# Engineering an antibody Fv against Mini-ribonuclease 3

The target is Mini-ribonuclease 3 from Bacillota.

Target sequence: MSEAGMGLAPVIAPMLPDGVPVSQLSPIVLAYIGDAVFEVYVRQMLIAKVVRKPNDLHRAAVRYVSAAAQAKLLRRWEPLLTEEEADIARRGRNAKSGQPPKNADPGEYRHATGLECLVGYLYYRGERDRLETLIGLAFADQPTNA

Starting Fv, numbered sequentially along each chain: VH: QVQLQESGPGLVKPSETLSLTCTVSGFSVTDGYLHWVRQAPGKGLEWLGVIWPDGETFYNTPFTSRLTISVDTSKNQFSLKLSSVTAADTAVYYCARVKNAASIHWGQGTLVTVSS VL: EIVLTQSPDFQSVTPKEKVTITCRASQSVGNLLHWYQQKPDQSPKLLIKHVSSLASGIPSRFSGSGSGTDFTLTINSLEAEDAATYYCQQAGPEYWTFGQGTKLEIK

Every structure described here, like every gain, loss or lack of change in binding, is computed rather than measured.

## The CDR-H3 and CDR-L3 loops

Once VH N100->A is made, the binder is predicted to grip the target far more loosely than the starting design does. In CDR-H3, the asparagine only grazes target E78, P79, L81 and E83, yet the alanine variant cannot be placed reliably on the target. Such light contacts do not explain so large a loss, although the asparagine may help shape its loop. The starting sequence remains the working design.

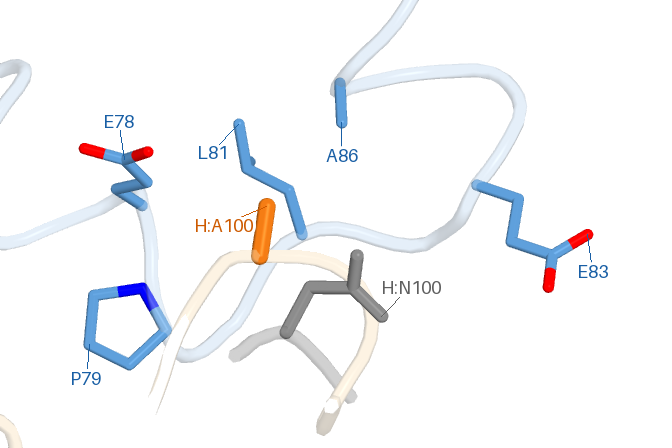
VH N100->A beside target E78, P79, L81, E83 and A86, with the old side chain in gray, the new one in orange and target residues in blue. The close-ups each come from a single predicted structure, whose polar contacts are dashed; a bond that most other predictions lack is treated as absent in the text.

The predicted effect of VL Y95->I on binding is neutral. This CDR-L3 tyrosine has no lasting contact with the target, whereas isoleucine rests against target P143, as does the neighboring VL E94 in this variant. The added contacts bring no clear advantage, and the working design keeps tyrosine.

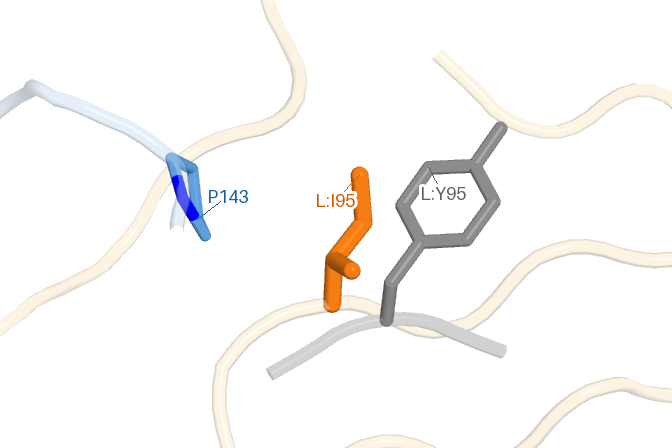
VL Y95->I beside target P143.

Here VL P93->Q sharply lowers predicted binding. The proline, also in CDR-L3, sits against target R76 and L137, and with glutamine no convincing complex emerges. Proline is compact and restricts the backbone, so a longer, polar residue may both fit poorly and loosen the loop. The mutation is set aside.

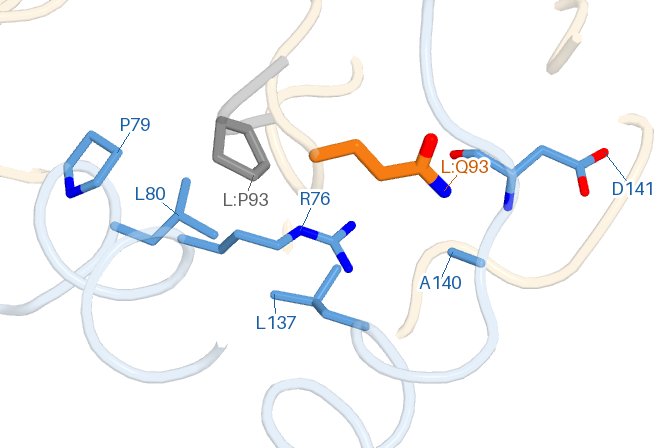
VL P93->Q with target R76, P79, L80, L137, A140 and D141.

## Around target R75 to P79 and the C-terminal tail

Once VH F58->T is made, the binder is expected to hold the target more loosely than the working design does. The CDR-H2 phenylalanine makes no consistent target contact at this stage, and the variant's placement is uncertain, so the contacts offer no explanation. The ring may support nearby binder residues. Phenylalanine stays.

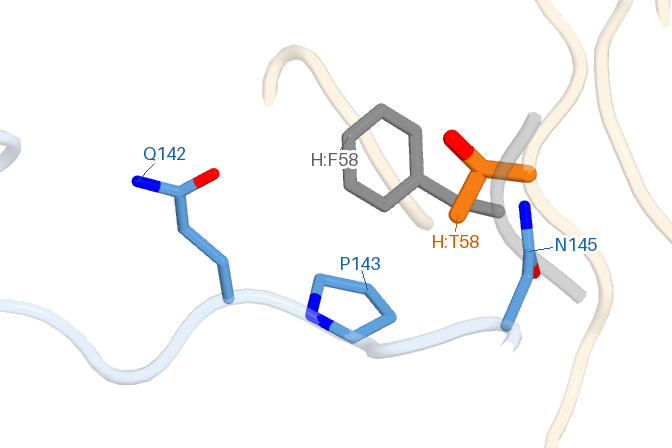
VH F58->T with target Q142, P143 and N145.

The computed effect of VL E94->Q on binding is strongly detrimental. The CDR-L3 glutamate lies against target R76 and Q142 and forms a salt bridge with the arginine; the glutamine variant has no well-defined binding position. Because glutamine preserves the size of glutamate while removing its charge, the charge pairing is probably what matters. Glutamate is retained.

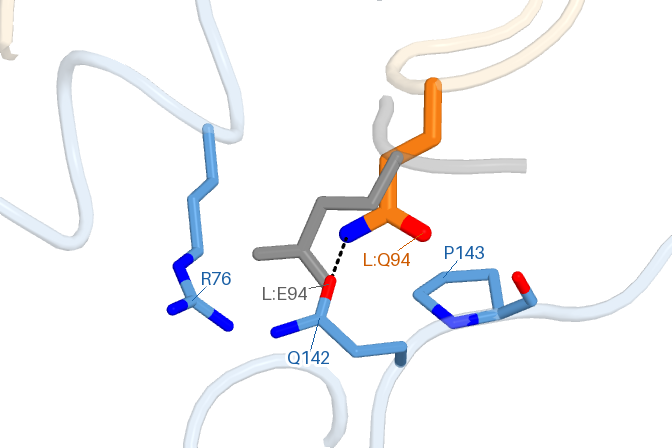
VL E94->Q with target R76, Q142 and P143.

Here VH Y33->V greatly lowers modelled binding. The CDR-H1 tyrosine covers target E78 and P79 and hydrogen-bonds to both E78 and the backbone of target R75. With valine, no dependable complex is obtained. A short, branched side chain offers neither the ring nor the hydroxyl, and this variant alone cannot tell the two losses apart. The working design is unchanged.

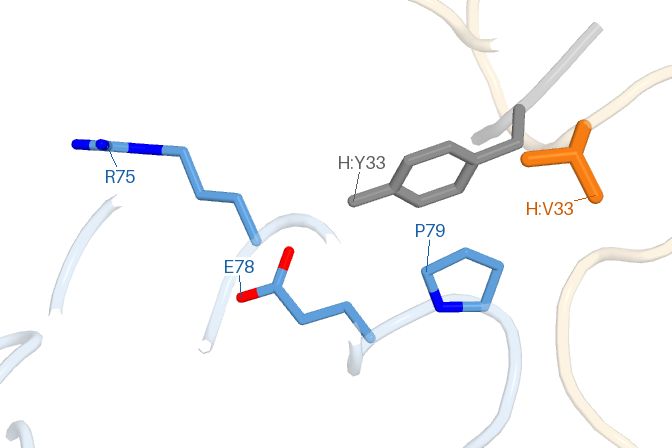
VH Y33->V with target R75, E78 and P79.

Once VH D54->Q is made, the binder is predicted to grip the target more tightly than the working design does. In CDR-H2, aspartate touches target R75 and forms a salt bridge with it. Glutamine keeps the contact without the bridge, while VL Y95 gains a hydrogen bond to the backbone of target T144. One possible reading is that this salt bridge does not repay the cost of stripping water from the aspartate. VH Q54 enters the working design.

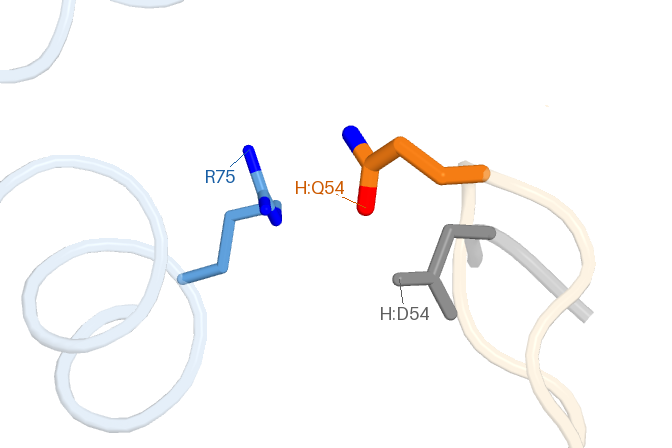
VH D54->Q beside target R75.

The effect of VH V98->Y on predicted binding is severely detrimental. The CDR-H3 valine meets target P79, a pairing of two small nonpolar side chains. The tyrosine variant cannot be positioned with confidence, plausibly because its ring is too large for the space. Valine is kept.

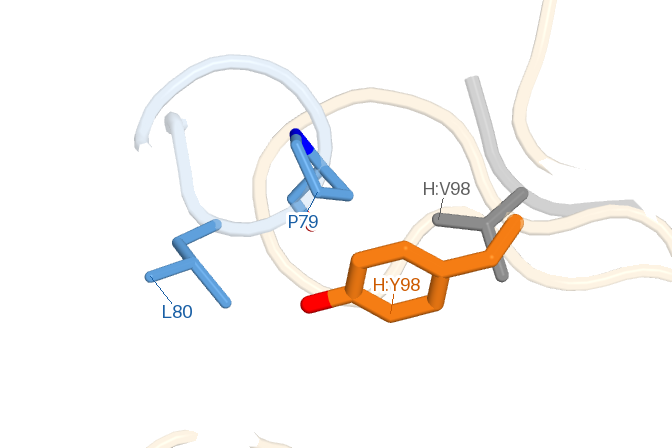
VH V98->Y with target P79 and L80, the variant superimposed on the earlier design's pose.

## The VL loops and CDR-H2

Here VL N31->D raises predicted binding. In the working design, this CDR-L1 asparagine only brushes target R130 and T133. Aspartate settles against R130 and forms a salt bridge with it, and VL P93 picks up contact with target L137. The likely benefit is a negative charge placed beside an arginine with almost no change in shape. VL D31 is carried forward with VH Q54.

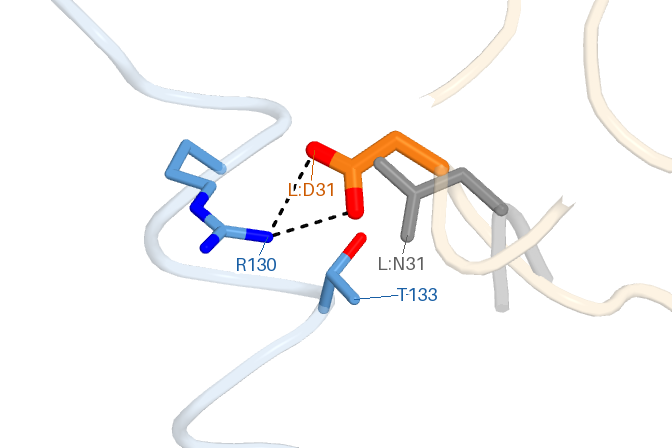
VL N31->D with target R130 and T133.

Once VH Q54->G is made, the binder is expected to hold the target about as tightly as the working design does. Glycine gives up the contact with target R75. Elsewhere, VL H50 comes against target R130, and VH F58 loses touch with target N145. Since the side chain seems dispensable, the earlier gain at this position probably owes more to removing aspartate than to adding glutamine. Glutamine remains in place.

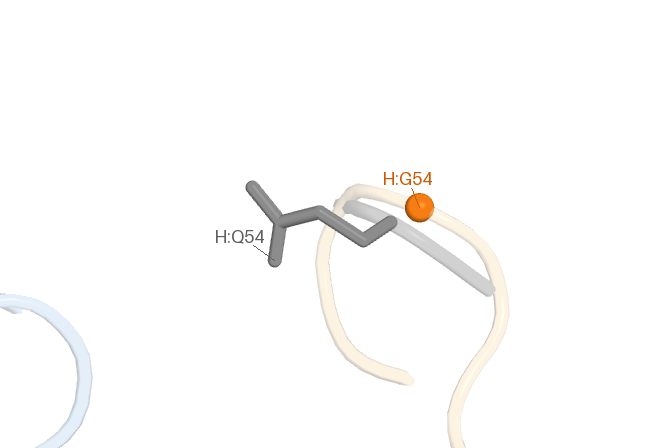
VH Q54->G, with the old binder superimposed on the new pose and no target residue near enough to be drawn.

The modelled effect of VL P93->A on binding is detrimental. Proline now touches target R76, L80 and L137, whereas alanine touches R76 and P79 and misses both leucines. VL E94 gains contact with target R76, but VH N100 loses a hydrogen bond to target E83, and VL D31 no longer sits as closely against target R130. Taken with the glutamine variant, this suggests that proline supplies both a nonpolar fit and a useful loop shape. It is retained.

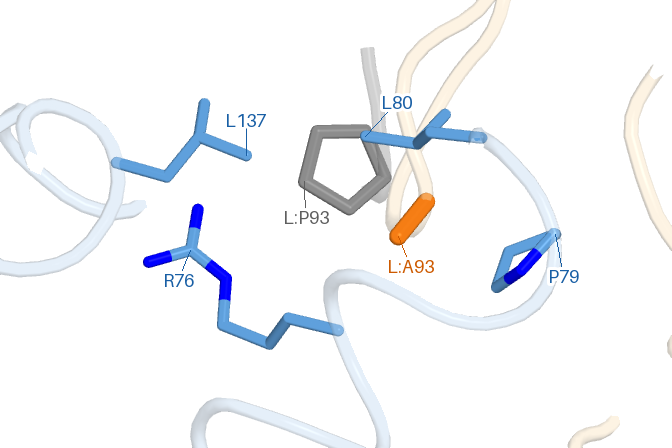
VL P93->A with target R76, P79, L80 and L137.

Here VL H50->Q keeps predicted binding steady. From this CDR-L2 position, histidine and glutamine each hydrogen-bond to the backbone of target L80, which may be why the exchange is tolerated. VH Y33 loses its packing against target E78 at no evident overall cost. The working design keeps histidine.

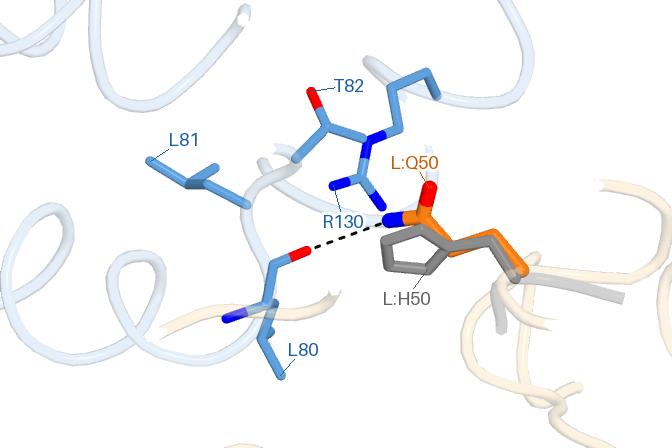
VL H50->Q with target L80, L81, T82 and R130.

Once VH Q54->Y is made, the predicted grip is about as tight as that of the working design. Tyrosine preserves the contact with target R75 and adds a hydrogen bond to target E78, while VL P93 loses contact with target L137. Three uncharged residues of very different sizes thus perform alike at VH position 54, and the extra hydrogen bond yields no net gain. The mutation is not adopted.

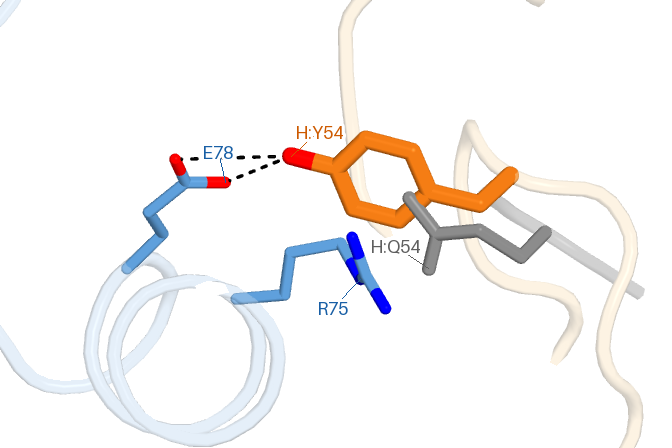
VH Q54->Y with target R75 and E78.

## Along target E78 to E83 and beside P143

The computed effect of VH A102->D on binding is favorable. The CDR-H3 alanine scarcely reaches target L81 and E83. Aspartate lies against target T82 and E83 and hydrogen-bonds to the E83 backbone, although VH A101 loses its contact with target L80.

An acid beside a glutamate might seem a poor match. However, E83 begins a helix, where backbone NH groups are typically exposed and suit a carboxylate, and this may account for the gain. VH D102 joins the working design.

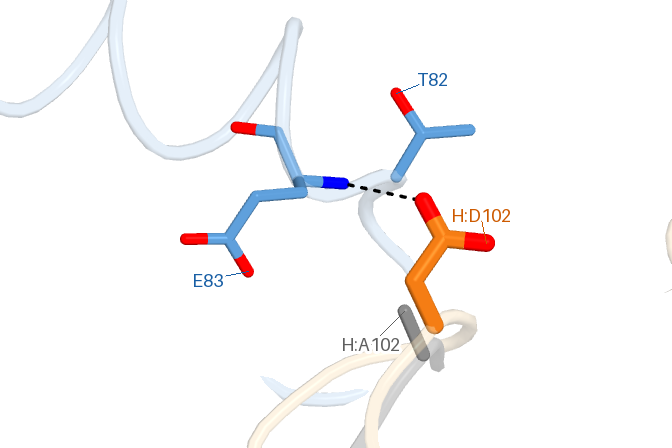
VH A102->D with target T82 and E83.

Here VL Y95->K leaves modelled binding about the same. The tyrosine by now rests on target P143, while lysine finds no stable partner, and the contact between VL P93 and target L137 is lost. As with isoleucine, the result suggests that touching P143 contributes little. Tyrosine stays.

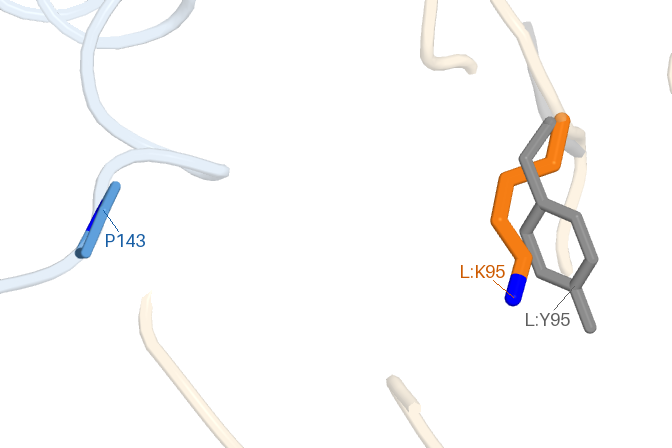
VL Y95->K beside target P143.

Once VH Y33->F is made, the binder is predicted to grip about as tightly as the working design does. Phenylalanine still covers target E78 and P79 but lacks the hydrogen bonds to E78 and the R75 backbone; VL P93 also loses contact with target L137. Set against the large loss with valine, this points to the aromatic ring as the main contribution, with the hydroxyl adding little. The working design keeps tyrosine.

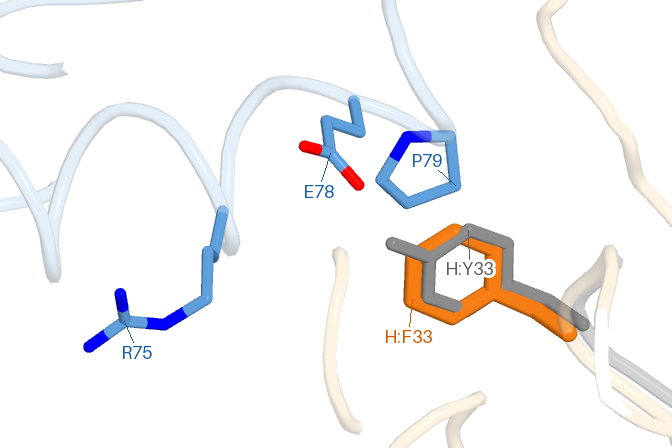
VH Y33->F with target R75, E78 and P79.

## The interface as a whole

The best design of the series combines VH D54->Q, VL N31->D and VH A102->D. It is predicted to bind far better than the starting design, and its interface is modelled with confidence.

Final sequence: VH: QVQLQESGPGLVKPSETLSLTCTVSGFSVTDGYLHWVRQAPGKGLEWLGVIWPQGETFYNTPFTSRLTISVDTSKNQFSLKLSSVTAADTAVYYCARVKNADSIHWGQGTLVTVSS VL: EIVLTQSPDFQSVTPKEKVTITCRASQSVGDLLHWYQQKPDQSPKLLIKHVSSLASGIPSRFSGSGSGTDFTLTINSLEAEDAATYYCQQAGPEYWTFGQGTKLEIK

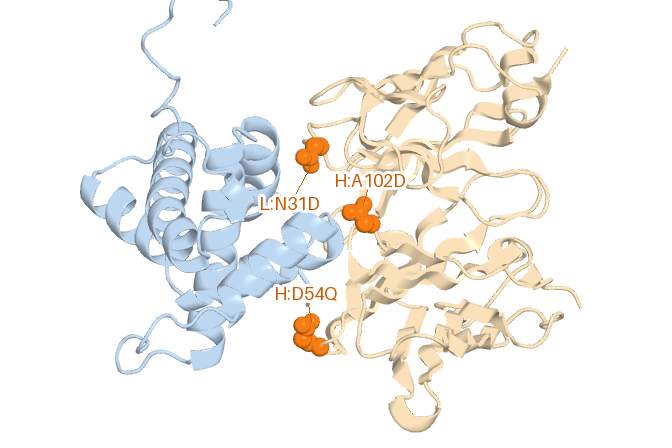
The whole final complex, with the target in pale blue, the binder in pale orange and side chains that differ from the start as orange spheres.

The predictions favor a binder that covers the target from R75 to E83 and reaches the helix bearing R130, T133 and L137. Around target P79, they favor an aromatic ring at VH 33 and a compact nonpolar residue such as valine at VH 98. Proline is preferred at VL 93, against target R76, L80 and L137. VH W52, VH A101 and VL L32 also contact this surface, but no variant tests them.

Acidic side chains are favored at three sites: VL 94 opposite target R76, VL 31 opposite target R130, and VH 102 at the backbone of target E83. The predictions also favor keeping VH N100 and VH F58, which in the final complex meet target E83 and N145, respectively. There is more freedom at VL 95, and VL 50 accepts either histidine or glutamine as a partner for the target L80 backbone.

The changes to avoid, by these predictions, are a bulky ring at VH 98, loss of the ring at VH 33 or VH 58, trimming VH N100, replacing VL P93 and neutralizing VL E94. At VH 54, they favor an uncharged residue over aspartate, even though aspartate can form a salt bridge with target R75.